Q: How does a small helical binder grip a site where acidic and basic side chains surround a few nonpolar ones? The target is a bacterial protein of the phosphoribulokinase / uridine kinase family.

Target: MEQRKALLQRIATAIANRVNSATLCVAVDGVDGAGKSTFADELWGVLHGDGIKVIRASVDGFHNPKVIRYRKGRYSPEGFYYDSYDYEALKRLLLDPLAPAGSGVYTTAVFNHVMDRPVVVSPREATRGHVLLFDGIFLQRPELSGYWDLSLYLDIRSDTSVSRLQLRDSGPCSPDHPLNRRYTGGQAFYRQRCHPMEKAHIIVDNNELARPFIVKWDDRSPN

Starting binder: MDIWDIFEKMHDFKERLIEAESVEEIEEAVEEFLKYLRKLLEEVREKMRREGSSESLEQSEEYLLMFIRRAEAFKENILKLANQ

Predicted structure:
């Protein structure tokens, strides 16, 4: 617990030091089961406690409908990578408005993937000095990579990923099961094309939730 | 609002869910966590009534409501499954 608190505070301090008049866009990337949403929610709380204004959103609010997501089949790694999310809606409704020349009027979700239905989230207006804290998979795709002022990557081993997904989704244990191959194949596809760990400013090992640790910390200023 | 106390309470809640052996134990764990969060939310809202709204207080409210809504949805799902 104390090691996790210290790590979260260190990252929050790095974010706070980068805040300026524009919205600072922070990505929390990682494989399925890496703990991205939990980590981002915790980071949100720490940032808020430090007086930083946060816009919290997730790629989960921008899923495509099932009929599109599974167009290449239920078990397709390529379908997972290409068809899971509506990247045009994400850019148009959240990322572009928050970019330096943007309107400042954004929305945080367009789709509920559990219900497989569109949602309407009332637009909000960003003021000066906000941080967008955005978690998801595949965040270093060409469509998205240019938006992130600071990028984190949560790293876990494959067996940890499969175990966490099994517990969360009552899914299969075997890495070779078609469902797990969709997830691992999609992530392999992503890593090979987009090199997310090389692009990330900060890499966190999150295999032991109470004792995460920094694997990479890039001191370079984004300019 | 003490963020670190919230993190400890959330951890305790999750541990109780893992150890629970009945729907009743799950429901008790959820209600205790909700009682804690609702107390914090009322403290934030009382401060808003006393001092007026601010971006900081609105952020505190939004953060607490996120956890409350998730816990309420979880409870609703468990009760529906128990009644099948």
């Amino acid at each position: 617990m104390e090691q996790r608190k210290a790590l979260l505070q260190r990252i929050a301090t790095a974010i706070a030091n980068r805040v300026n008049s524009a919205t600072l866009c922070v990505a929390v990337d990682g494989v399925d089961g890496a703990g991205k949403s939990t980590f981002a929610d915790e980071l949100w709380g720490v940032l808020h406690g430090d007086g930083i204004k946060v816009i919290r959103a997730s790629v989960d609010g921008f899923h495509n409908p099932k009929v599109i997501r599974y167009r290449k089949g239920r078990y397709s790694p390529e379908g997972f990578y290409y068809d899971s999310y509506d990247y045009e809606a994400l850019k148009r409704l959240l990322l572009d408005p928050l970019a330096p020349a943007g309107s400042g009027v954004y929305t945080t979700a367009v789709f509920n993937h559990v219900m497989d239905r569109p949602v309407v989230v009332s637009p909000r207006e960003a003021t000066r000095g906000h941080v967008l804290l955005f978690d998801g998979i595949f965040l270093q795709r060409p469509e998205l990579s240019g938006y992130w002022d600071l990028s984190l990557y949560l790293d876990i081993r494959s067996d940890t990923s499969v175990s966490r997904l099994q517990l969360r989704d009552s899914g299969p244990c075997s890495p070779d099961h078609p469902l797990n191959r969709r997830y691992t194949g999609g992530q392999a596809f992503y890593r090979q094309r987009c090199h997310p760990m090389e692009k990330a400013h900060i890499i966190v090992d999150n295999n032991e939730l109470a004792r995460p640790f920094i694997v990479k910390w890039d001191d370079r200023s984004p300019n | 609002m003490d963020i670190w106390d919230i993190f400890e309470k959330m951890h305790d809640f999750k541990e109780r869910l893992i150890e629970a052996e009945s729907v009743e134990e799950i429901e008790e764990a959820v209600e205790e966590f909700l009682k804690y969060l609702r107390k914090l939310l009322e403290e934030v809202r009382e401060k808003m009534r006393r001092e007026g709204s601010s971006e900081s207080l609105e952020q505190s409210e939004e953060y607490l409501l996120m956890f409350i809504r998730r816990a309420e949805a979880f409870k609703e799902n468990i009760l529906k499954l128990a009644n099948q």

A: It has to cover the nonpolar surface while accommodating the charges, here using its first and third helices. All structures and outcomes come from prediction, so real binding may differ.

Q: Binder Y63 lies against target W44 and G45 and hydrogen-bonds to the D41 backbone. Is Y63→W bad news for binding?

A: Yes, predicted binding suffers. Tryptophan keeps the same contacts, so they don't explain the loss.

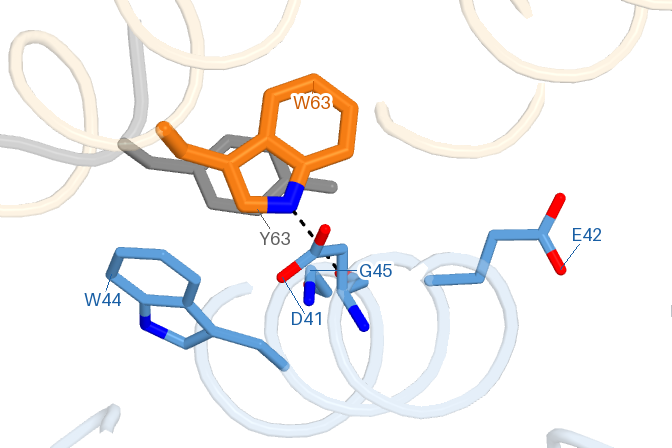
Y63→W beside target D41, E42, W44 and G45, with the old side chain gray, the new one orange and the target blue. Each close-up shows one of several predicted models, with close polar atoms joined by dashes; the description keeps to bonds found in a majority of the models.

Q: Binder S56 grazes target H48. State whether S56→L with Y63→K, replacing that same tyrosine, is favourable or unfavourable.

A: Strongly unfavourable in the prediction, with no reliable placement of the binder. Lysine probably covers target W44 and G45 less well than a ring, though the leucine may contribute.

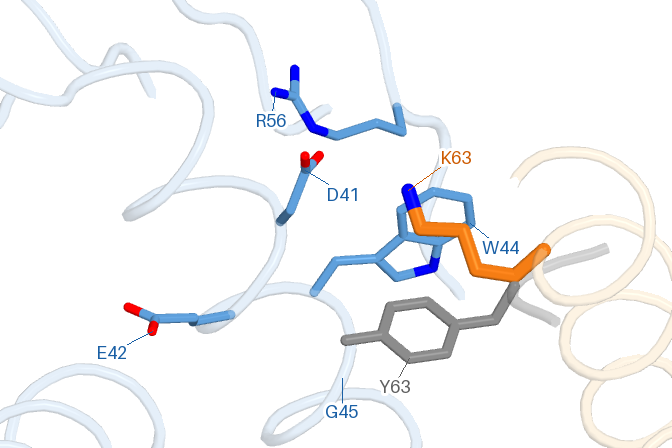
Y63→K laid onto the earlier design's pose, near target D41, E42, W44, G45 and R56.

Q: Binder R70 forms a salt bridge with target D41. What does R70→Q do to affinity?

A: It leaves predicted affinity about the same. Glutamine only brushes D41, while binder E55 gains a hydrogen bond to target H130. The bridge seems dispensable here.

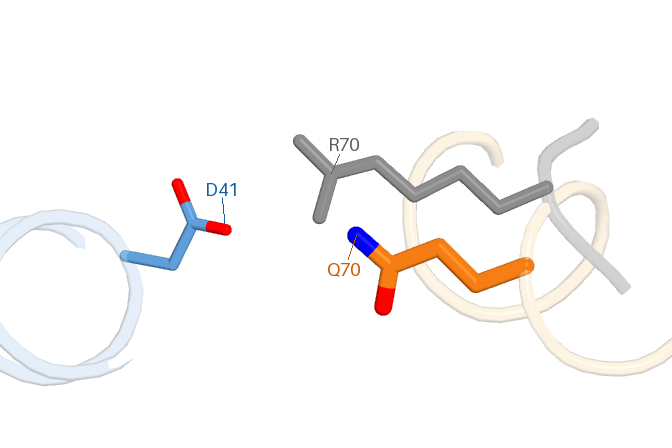
R70→Q beside target D41.

Q: Binder W4 rests against target K5 and V46, and Y63 against W44 and G45. Is W4→Y with Y63→S bad news?

A: Yes, predicted binding suffers badly, and the binding position becomes uncertain. Both side chains shrink, plausibly uncovering nonpolar surface, but their effects can't be separated.

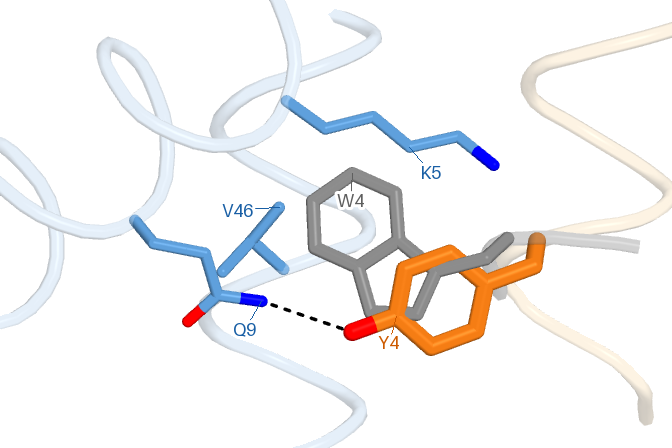
W4→Y near target K5, Q9 and V46.

Q: Binder E62 touches target W44 and pairs with R124, beside Y63's patch. Is E62→S with Y63→R favourable or unfavourable?

A: Very unfavourable, with no dependable complex predicted. Losing the acid, losing the ring, or both could be responsible.

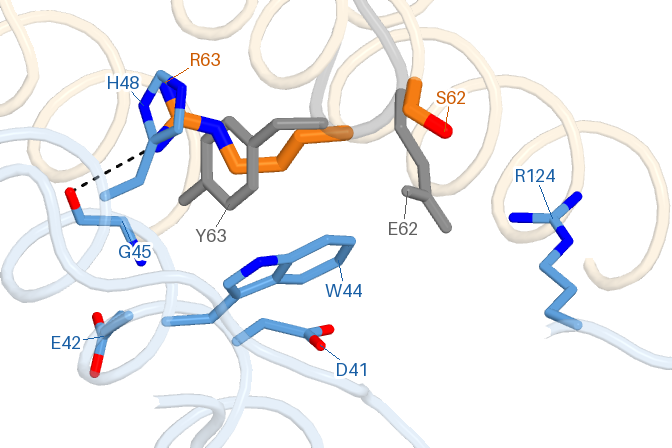
Y63→R and E62→S near target D41, E42, W44, G45, H48 and R124.

Q: Binder F7 contacts target E42 and V46. What does F7→K do to affinity?

A: It sharply reduces predicted affinity, and the model finds no convincing fit. Although E42 is acidic, this spot probably needs nonpolar cover, and partly burying a charge is costly.

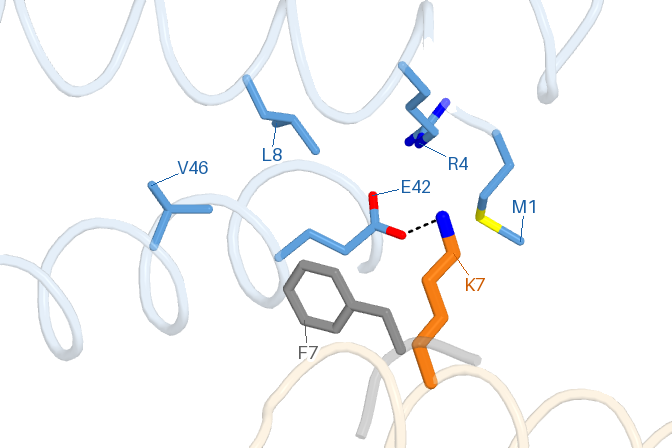
F7→K near target M1, R4, L8, E42 and V46.

Q: Binder E72 has no lasting contact with the target. Is E72→Q bad news?

A: No, the prediction is neutral. Glutamine also stays clear of the target, which likely explains why removing the charge matters little.

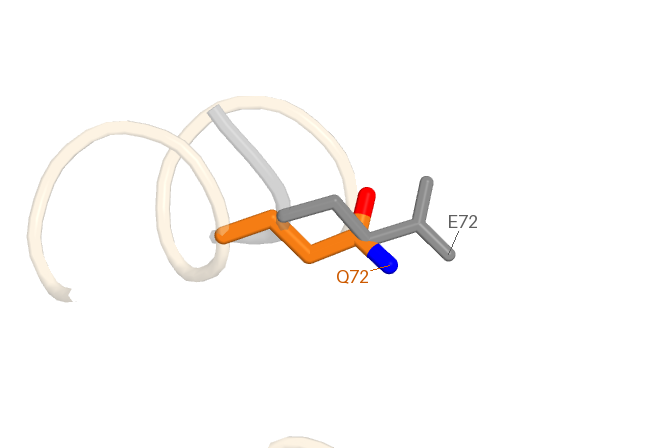
E72→Q, with no target residue close enough to draw.

Q: Binder H11 touches target M1. State whether H11→W is favourable or unfavourable.

A: Strongly favourable for predicted binding, and this becomes the best design so far. Tryptophan reaches target M1, R4, T38, E42 and L209 and hydrogen-bonds to E42, while binder M10 now meets T38. The broad indole ring seems well suited, covering nonpolar atoms while offering its NH to an acid.

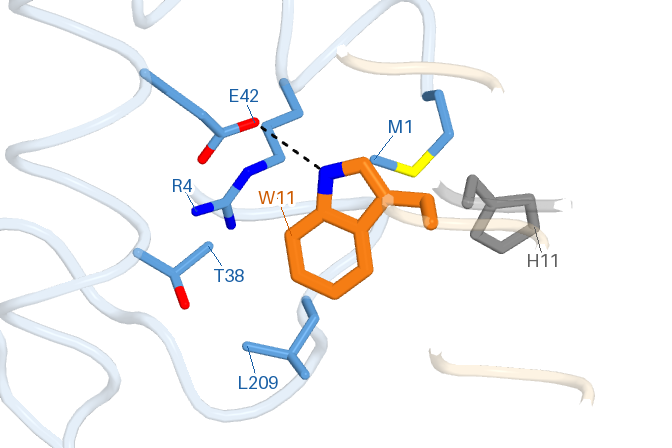
H11→W among target M1, R4, T38, E42 and L209.

Q: With W11 carried forward, binder Y63 still meets target D41, W44 and G45. What does Y63→W do to affinity now?

A: It greatly reduces predicted affinity. The local contacts persist and binder F67 reaches target D41, but binder M10 and W11 both lose target T38. The bulkier ring may shift the binder at the first helix's expense.

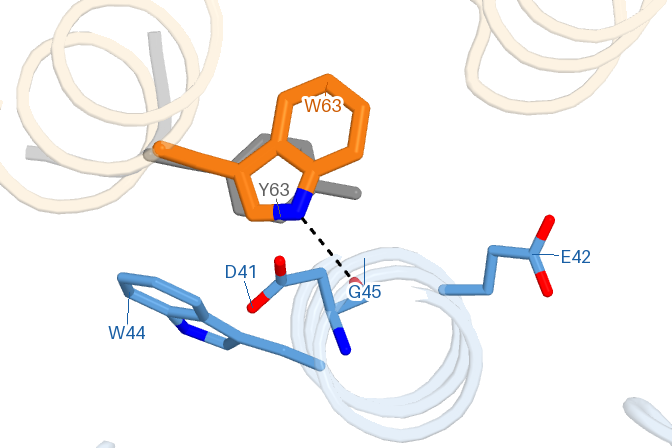
Y63→W beside target D41, E42, W44 and G45.

Q: Binder W11 spans target M1, R4, T38, E42 and L209. Is W11→F bad news?

A: Yes, predicted binding suffers heavily. Phenylalanine keeps only M1 and cannot hydrogen-bond to E42. Binder W4 gains target Q9, but binder M10 loses T38, and binder E8 approaches the like-charged target E2. An aromatic ring alone appears insufficient.

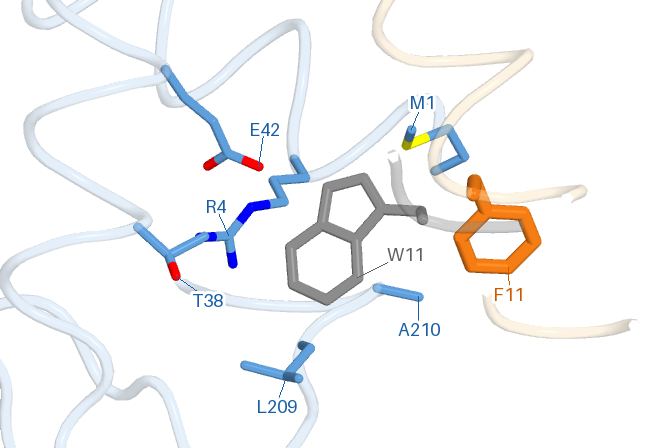
W11→F near target M1, R4, T38, E42, L209 and A210.

Q: Binder F7 lies against target E42 and V46, while R70 bridges to D41 near the positive R56. Is F7→Y with R70→K favourable or unfavourable?

A: Neither; it looks neutral in the prediction. Tyrosine contacts target M1, R4, K5, L8 and E42, and lysine keeps the bridge and hydrogen-bonds to S37. However, binder M10 and W11 lose T38, and binder E8 nears target E2. Gains and losses may cancel, so W11 remains the only mutation kept.

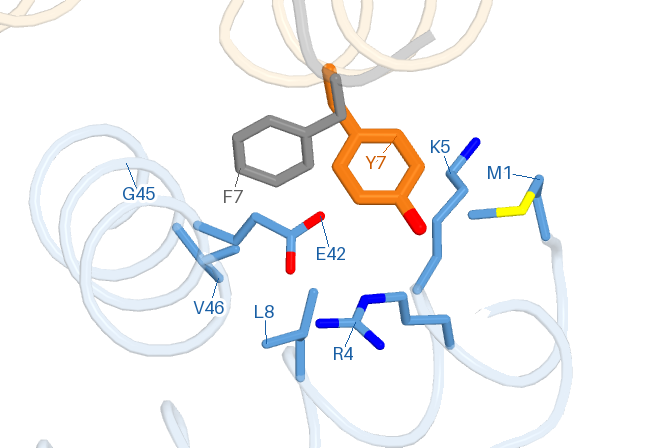
F7→Y near target M1, R4, K5, L8, E42, G45 and V46.

Q: Binder E8 just reaches target K5, and Y63 hydrogen-bonds to the D41 backbone. What does E8→T with Y63→F do to affinity?

A: Predicted affinity hardly moves. Threonine makes no stable contact, and phenylalanine loses the hydrogen bond but still covers target W44 and G45. Binder W4 gains target L8 and Q9, and F7 trades V46 for G45. At position 63, a ring of this size seems to matter more than the hydroxyl.

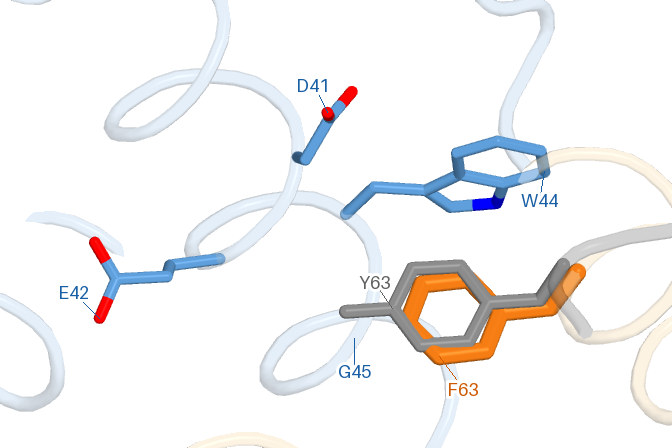
Y63→F beside target D41, E42, W44 and G45.

Q: Binder E62 pairs with target R124, and binder R70 with target D41. Is E62→K with R70→Y bad news?

A: Yes, predicted binding drops steeply, with no trustworthy docked arrangement. Both bridges are removed. Since glutamine was tolerated at 70, repulsion between the new lysine and R124 is a reasonable suspect, though the bulky tyrosine could also interfere.

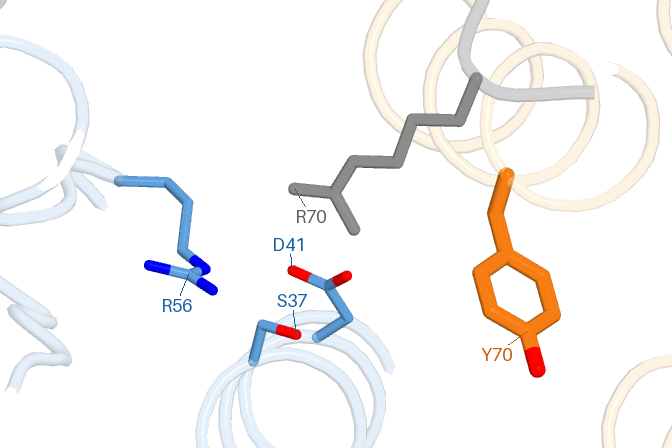
R70→Y near target S37, D41 and R56.

Q: Binder F7 touches target E42 and V46, and M10 touches T38 and E42. State whether F7→L with M10→F is favourable or unfavourable.

A: Favourable for predicted binding, making this the best design so far, with both mutations carried forward. Leucine keeps E42, and phenylalanine lies against T38 and E42. Binder W11 gains target K5 while losing T38 and L209. Moving bulk along the helix may improve the fit, but neither mutation can be credited alone.

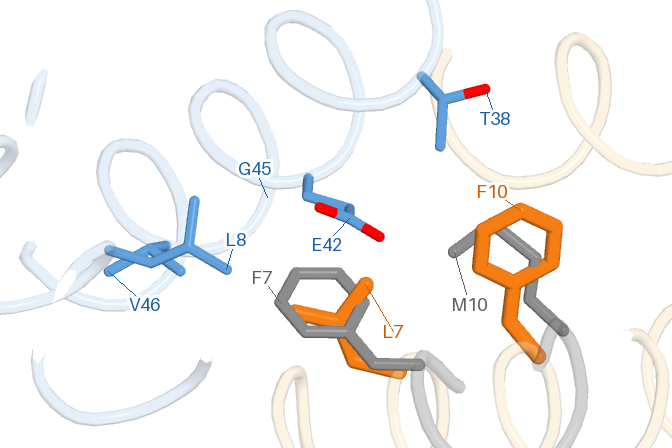
F7→L and M10→F near target L8, T38, E42, G45 and V46.

Q: Binder W11 now contacts target M1, R4, K5, L8 and E42, while R70 bonds to S37 and D41. What does W11→F with R70→L do to affinity?

A: It reduces predicted affinity. Phenylalanine touches only target M1 and A210, and leucine loses steady contact, although binder K14 gains a salt bridge with target E42. Losing the indole probably matters, as it did alone, but leucine's share is unknown.

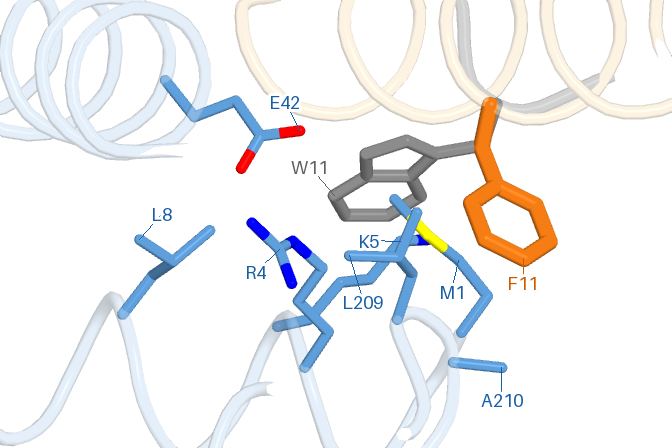
W11→F near target M1, R4, K5, L8, E42, L209 and A210.

Q: Which design comes out best overall?

A: The one carrying F7→L, M10→F and H11→W. It is predicted to bind far better than the start, with a confidently modelled interface.

Final binder: MDIWDILEKFWDFKERLIEAESVEEIEEAVEEFLKYLRKLLEEVREKMRREGSSESLEQSEEYLLMFIRRAEAFKENILKLANQ

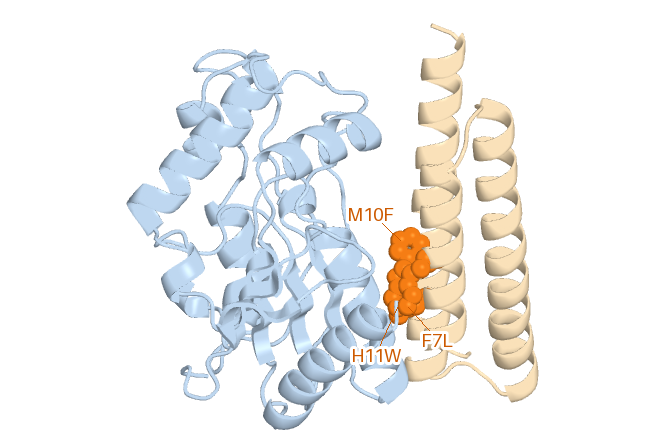
The final complex, with the target pale blue, the binder pale orange and the changed side chains as orange spheres.

Q: What does this target want from a binder?

A: On the first helix, the predictions favour tryptophan at 11, covering the target's N-terminal residues and hydrogen-bonding to E42. Beside it they favour leucine at 7 together with phenylalanine at 10, over target E42 and T38. Binder W4 stays against target K5 and V46, though its role was never isolated.

On the third helix, they favour tyrosine or phenylalanine at 63, over target W44 and G45. Keeping binder E62 opposite target R124 looks prudent, although it only changed alongside other mutations. Position 70 appears to accept arginine, lysine or glutamine.

The predictions argue against lysine at 7, histidine or phenylalanine at 11, and tryptophan at 63. Every mutant with a charged or small polar residue at 63 also fares badly, though each carries a second mutation.